# Side-chain replacements in a minibinder against a Rhabditida helicase ATP-binding domain-containing protein

The target is a helicase ATP-binding domain-containing protein from Rhabditida.

Target sequence: MIVPIIIQFLFEKTSKFFSRPMNLIAQAQSGTGKTATFVLTMLSRVVPSNKWPQCLCLAPTYELAMQIGQVVQKMSEFLPEIKIRYAVKGERMSRGEKIEEQIIIGTPGKMLDWVMKLRVIDPSKIICLVLDEADVMISQQGHQDQSIRLHKFRMIGVR

Starting binder sequence: EPETAFVYLDANGNVVAVLVVFRNPDGSLRYEAFPEARLEGDRLYAYVDRDGESYYYTFRRAR

Folding the sequences together gives this model.
Amino acid sequence: MIVPIIIQFLFEKTSKFFSRPMNLIAQAQSGTGKTATFVLTMLSRVVPSNKWPQCLCLAPTYELAMQIGQVVQKMSEFLPEIKIRYAVKGERMSRGEKIEEQIIIGTPGKMLDWVMKLRVIDPSKIICLVLDEADVMISQQGHQDQSIRLHKFRMIGVR
Amino acid sequence: EPETAFVYLDANGNVVAVLVVFRNPDGSLRYEAFPEARLEGDRLYAYVDRDGESYYYTFRRAR
């Protein structure tokens, strides 16, 4: 479990500077948690006012999908308007249902059903596709084809 | 133009991410990751280098 601690700050002012301090924090470097990094990528790309799916996050198992969802929920806890939906076993979804959540987390088979069979996700509106454990998903039986078919919708090559 | 910022820490207290919330002129919100930031006490400084201009946003801790 990698759930970051969150500290909120309020904007105070803008200032100019002449020289950059040496000890600036660099995100997305080696040594930051992989999950927090791709969650941040999704959060920084979503357009919150657009109430439709924009980011799809695939995990090889139900349990990993739920763990990622916990990280997203925590990191977005104080962000206005961000909502997530799970495309995993046990989640009900019907044709014509309207998904307003911007981030969908799930397993490849369920996600493929939602995109291809139920058509409740518009692939043209997806701006970010994340494959967690991509090497596992590519090498494991049953997930490789589903992941490739989802990628084939040209769901923006972010990563 | 920014409204709030969030600093994300790992279990050891290291900063792993900084996310800033902006409000667009039409009232909608936008989130932006800031890779160059500095946390000192109850202040956060998020740095921007854009179009030859170098500036930073100062934020104070909410609580």

All complexes are computer models, and the binding outcomes drawn from them are predictions, not measurements.

## E3Q/L39I

In the starting binder, the first reference, E3 forms a backbone hydrogen bond with target F11, and L39 packs against target F9. Replacing both is predicted to weaken binding sharply, with no reliable pose. Glutamine could keep the backbone bond, so the lost charge or isoleucine's different branching may be responsible.

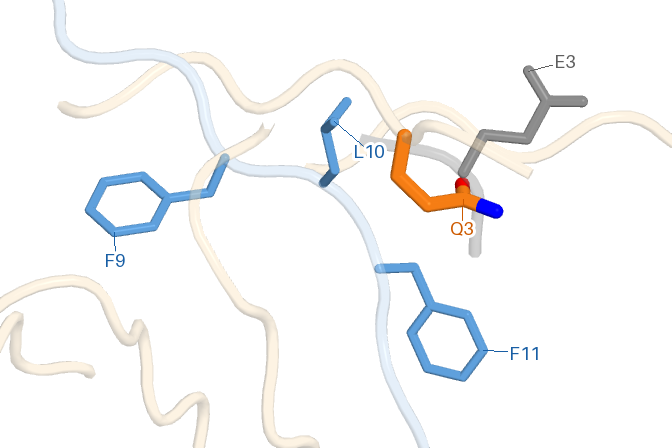
E3Q near target F9, L10 and F11, with the old side chain gray, the new one orange and target residues blue. These views use one predicted model apiece and draw its polar contacts as dashes; some don't hold up in repeat predictions, and the text doesn't count them.

## F6S/L29F/S54D

Binder F6 rests on target I6, Q8, F78 and L79, while L29 grazes target P48. Loop residue S54 packs and pairs backbones with target F17. The variant is predicted to strengthen binding and becomes the reference.

Binder S6 makes little contact, but F29 reaches target P80 and E81, and D54 adds a salt bridge to target R20. These gains plausibly outweigh the lost packing, although no replacement is tested alone.

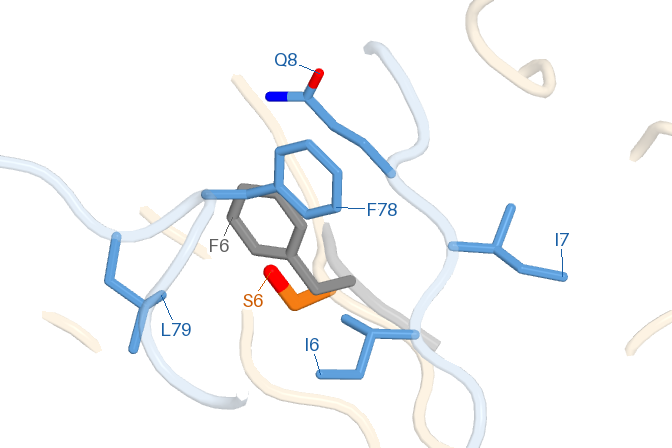
F6S beside target I6, Q8, F78 and L79.

## L9K/Y55P

Binder L9 pairs its backbone with target I5 and packs on I5 and I7; binder Y55 lies against target T14 and K16. Binding is predicted to weaken greatly, and no dependable complex emerges. Lysine brings charge to a hydrophobic contact, and proline probably disrupts the sixth strand.

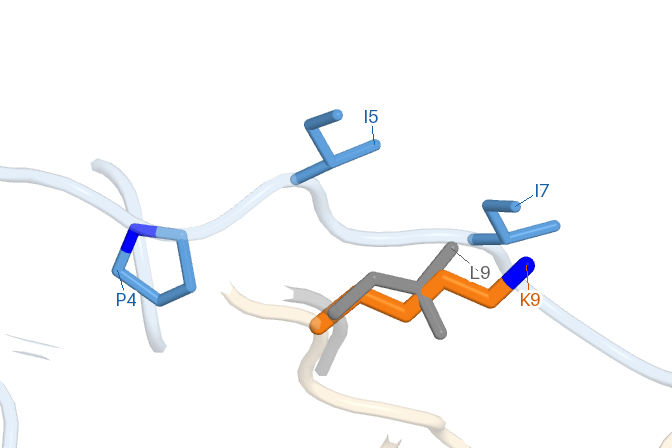
L9K near target P4, I5 and I7.

## Y8F/A62R

Binder Y8 contacts target P4, I6, L40 and M75 and hydrogen-bonds to the M75 backbone. Binder A62 pairs with the target Q8 backbone and touches Q8 and L10. The prediction is weaker binding.

Both new residues retain the packing, and binder R62 keeps the backbone bond, but F8 cannot hydrogen-bond to target M75. The missing hydroxyl is the likeliest cause.

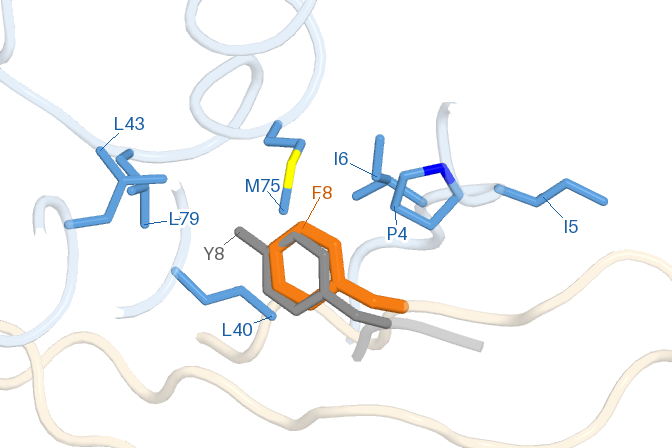
Y8F among target P4, I6, L40 and M75.

## A37N/R60A

Binder A37 only brushes target L24 and I25. Binder R60 has a backbone bond to target L10 and a salt bridge to E12. Together, the replacements are predicted to strengthen binding, making this the new reference.

Binder N37 hydrogen-bonds to target Q27, while A60 keeps the backbone bond and packs on target E12. The lost salt bridge may be dispensable because binder R43 also pairs with E12.

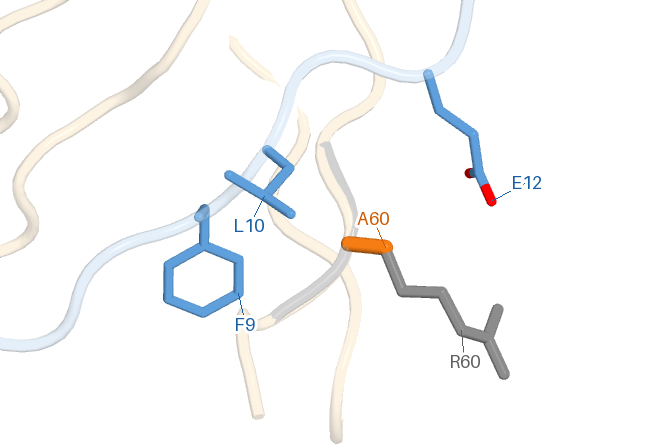
R60A beside target F9, L10 and E12.

## A5S/L44F

Both positions meet target F9, binder A5 through a backbone hydrogen bond and L44 through packing. A large weakening of binding is predicted, without a trustworthy pose. The packing around target F9 may not accommodate an added hydroxyl or a bulky ring.

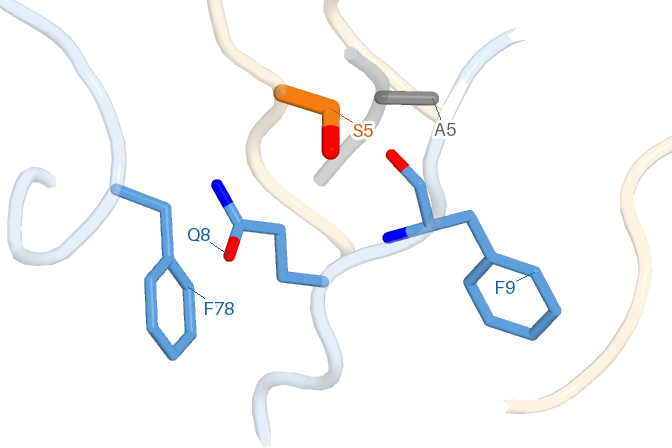
A5S near target Q8, F9 and F78.

## Y56N/Y57I

On the sixth strand, binder Y56 packs on target S15 and F17 and bonds to the S15 backbone, while Y57 covers target F11 and T14. This variant is predicted to bind much more weakly.

The backbone bond survives, but binder N56 loses packing on target S15, and I57 loses target T14. The smaller side chains apparently cover too little of the target strand.

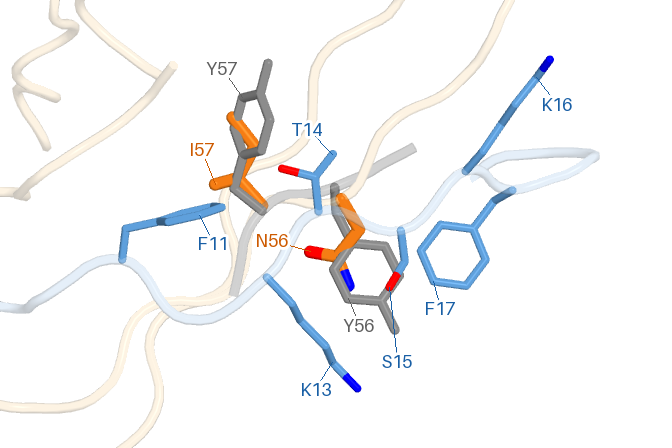
Y56N/Y57I along target F11, T14, S15 and F17.

## P2D/N37G/D49N

Binder P2 rests on target F11, N37 hydrogen-bonds to target Q27, and D49 lightly touches target R20. Predicted binding weakens severely, and the binder cannot be placed with confidence. Possible causes include charge beside an aromatic ring, the missing amide at position 37 and less attraction to target R20.

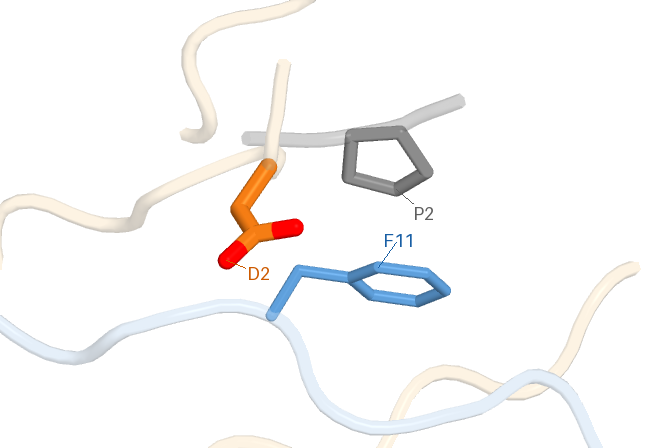
P2D next to target F11.

## P2E/E3T/R30H

Binder P2 and E3 meet target F11 through packing and a backbone bond, respectively, while R30 skims target P48. The replacements are predicted to weaken binding heavily and yield no reliable pose. As with P2D, an acid may be a poor substitute for proline against the ring, though neither variant isolates this effect.

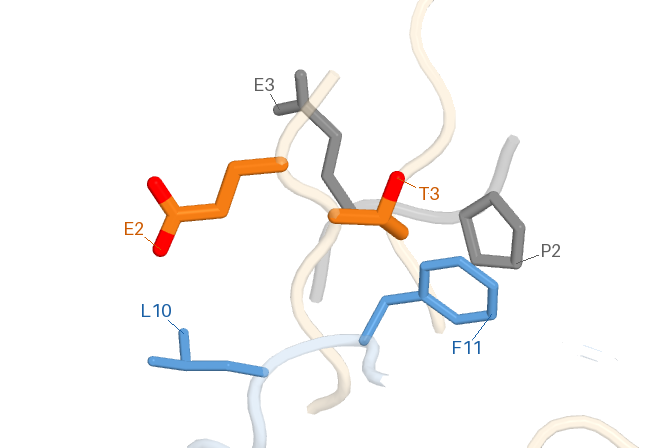
P2E/E3T near target L10 and F11.

## A17F/R43K

Binder A17 touches target helix residue L40, and binder R43 packs and forms a salt bridge with target E12. The models predict far weaker binding.

The new phenylalanine reaches target L40 and S44, but binder K43 holds no steady contact. Losing the remaining salt bridge to target E12 probably matters. The ring may also crowd its neighbours, since binder L19 loses target L43 and Y31 loses target V46.

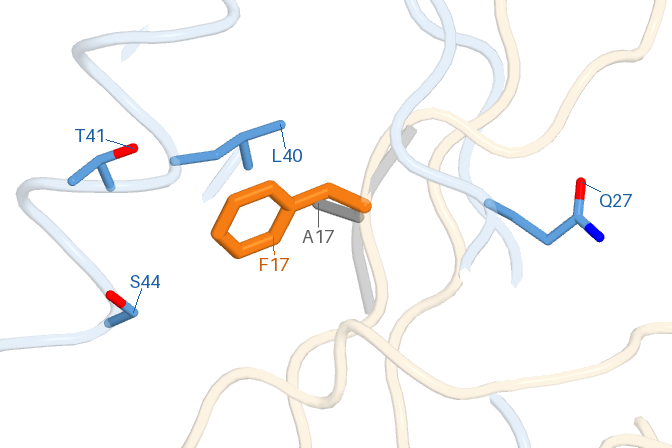
A17F beside target L40, T41 and S44.

## Y31M/F34Y/R61H

Binder Y31 packs among target V46, P48, L79 and P80 and hydrogen-bonds to the P80 backbone. Binder F34 grazes target Q27, and R61 lies on target I7 and F9. Binding is predicted to weaken substantially.

Binder H61 preserves its packing, and Y34 has no stable contact. Binder M31 retains only target P48 and L79, suggesting that the tyrosine's reach and hydrogen bond are important.

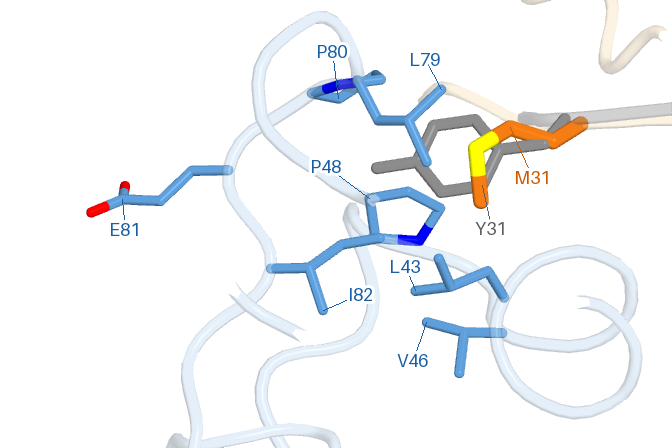
Y31M among target V46, P48, L79 and P80.

## Y8W/F29Y/R30K

Binder Y8 occupies its hydrophobic site, bonded to target M75; F29 contacts target P80 and E81, and R30 brushes target P48. The combination is predicted to weaken binding.

Binder Y29 keeps its contacts, while K30 has no lasting one. Binder W8 additionally reaches target V39 and L43 but loses the M75 hydrogen bond, and neighbouring L9 loses packing on target I5. Extra bulk apparently does not make up for the hydroxyl.

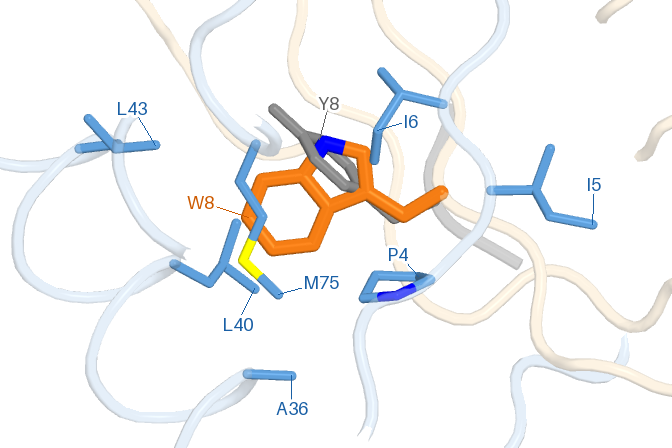
Y8W among target I6, L40, L43 and M75.

## V21L/R38A/Y47R

Binder V21 touches target P80, R38 grazes target N23, and Y47 packs on target F17 and L24. Here the prediction is much weaker binding.

Binder L21 keeps its contact, A38 meets target L24, and two backbone bonds form nearby. However, binder R47 gives up the tyrosine's packing and approaches target R20, so lost hydrophobic contact and charge repulsion probably dominate.

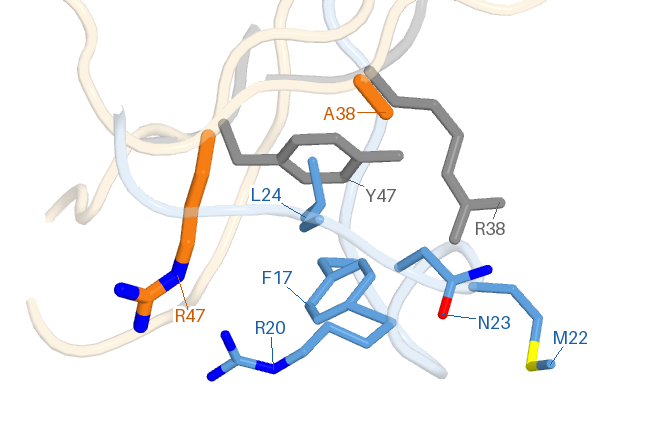
R38A/Y47R near target F17, R20, N23 and L24.

## Y31V/L39V/A60E

Binder Y31 grips the target around P80, L39 contacts target F9, and A60 adjoins target L10 and E12. The variant is predicted to weaken binding drastically and has no credible pose. Both valines shorten packing side chains, and the glutamate could repel target E12.

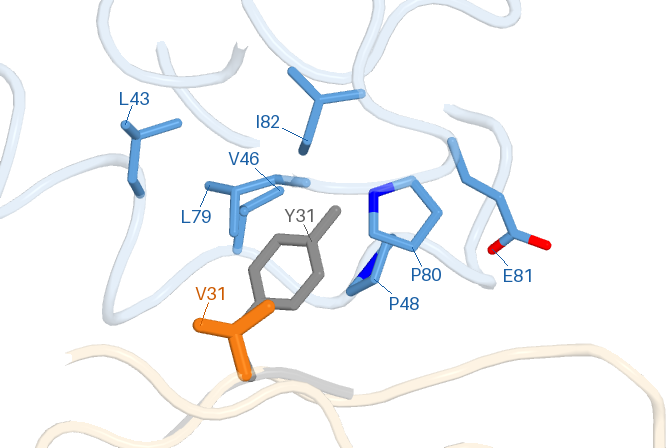
Y31V near target V46, P48, L79 and P80.

## Y31L/Y56W

Binder Y31 packs and hydrogen-bonds at target P80, while Y56 lies over target S15 and F17. Weaker binding is predicted.

Like methionine, leucine at position 31 keeps only target P48 and L79 and loses the hydrogen bond, which may explain the decline. Binder W56 retains its backbone bond and target F17, trading packing on S15 for L24.

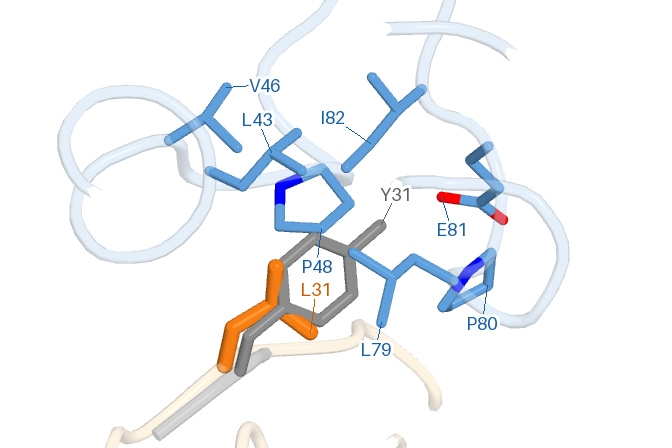
Y31L among target V46, P48, L79 and P80.

## T4Y/Y8L

On the first strand, binder T4 packs on target Q8, and Y8 joins hydrophobic packing to its bond with target M75. Predicted binding weakens markedly, with no confident placement. Leucine lacks both ring and hydroxyl, consistent with the other position 8 variants, although the bulk of binder Y4 may contribute.

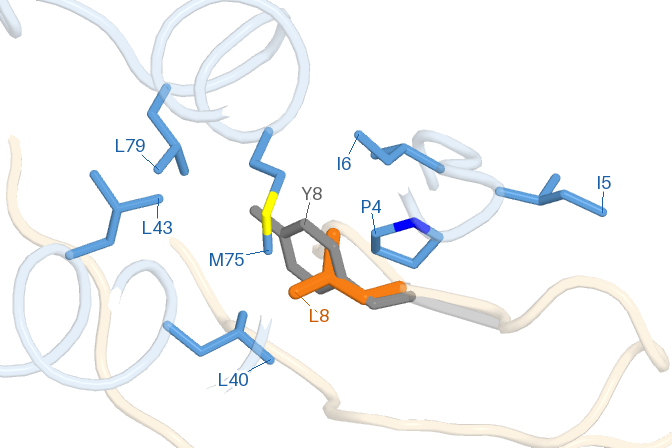
Y8L near target P4, I6, L40 and M75.

## L19W/Y47F/Y56W

Binder L19 contacts target L43 and S44, while Y47 and Y56 both pack on target F17. The three replacements are predicted to weaken binding greatly, leaving the pose uncertain. Because Y56W allows a pose alongside Y31L, crowding of the target helix by binder W19 is a plausible cause, though Y47F cannot be excluded.

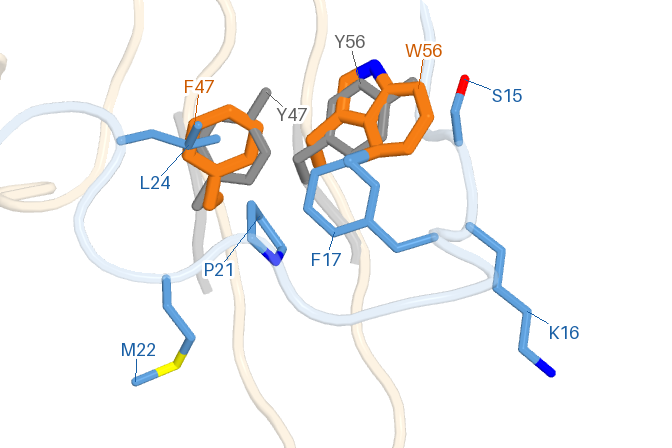
Y47F/Y56W near target S15, F17 and L24.

## D54E/R61S

Binder D54 packs and pairs backbones with target F17 and forms a salt bridge to R20; binder R61 covers target I7 and F9. A steep weakening of binding is predicted, again without a reliable complex. Serine is probably too short to cover those hydrophobic residues, and the longer acid may fit the loop poorly.

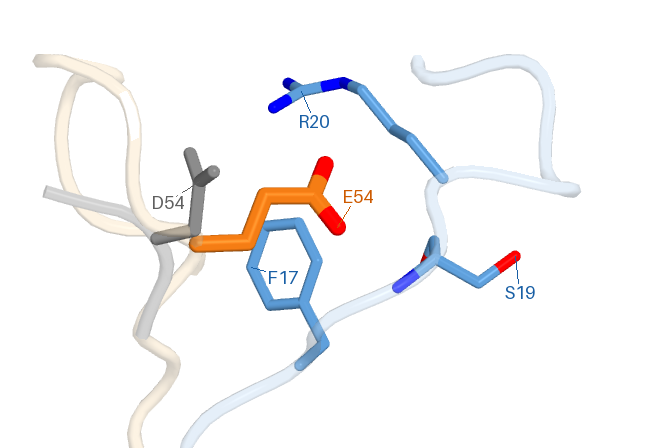
D54E near target F17, S19 and R20.

## E3W/Y56I

Binder E3 and Y56 pair with the target backbone at F11 and S15, respectively, and Y56 also packs on target S15 and F17. This variant is predicted to bind far more weakly.

The binder adopts a different pose, with W3 against target M155 and I56 against target R159, each making a backbone bond. These contacts do not explain why the original arrangement is lost.

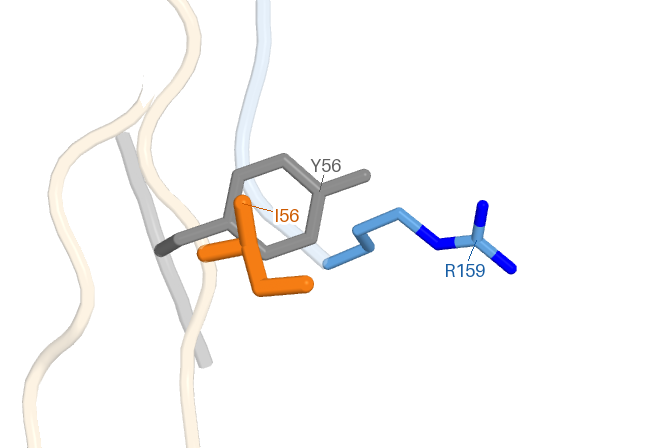
Y56I beside target R159.

## Final design

The best design carries F6S/L29F/A37N/S54D/R60A and is predicted to bind far more strongly than the starting binder, with a confidently modelled interface.

Final binder sequence: EPETASVYLDANGNVVAVLVVFRNPDGSFRYEAFPENRLEGDRLYAYVDRDGEDYYYTFARAR

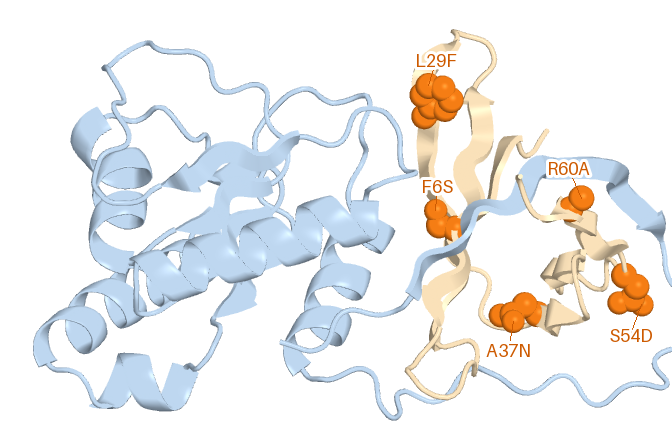
The final complex, with the target pale blue, the binder pale orange and side chains that differ from the start as orange spheres.

## What the predictions favor

The modelled interface rests on backbone pairing between target residues 5–17 and the binder's first and sixth strands with their adjoining loops. Because every variant combines replacements, individual side-chain preferences remain inferences.

The predictions favor tyrosine at binder positions 8 and 31, where a ring packs in a hydrophobic site and a hydroxyl can bond to the backbone of target M75 or P80. Binder Y47 and Y56 supply aromatic cover for target F17, as do Y57 and F59 for target F11. Nonpolar packing comes from binder P2, L9, L39 and L44, and from the long side chain of R61. Phenylalanine suits position 29, against target P80 and E81.

The favored polar partners are binder D54 for target R20, R43 for target E12, and N37 for target Q27. Small residues suffice at positions 6 and 60.

The models argue against replacing the tyrosines at 8 and 31, adding bulk at 17, 19 or 44, and introducing proline into a pairing strand. They also disfavor charge at hydrophobic positions 2 and 9, positive charge near target R20 and negative charge near target E12.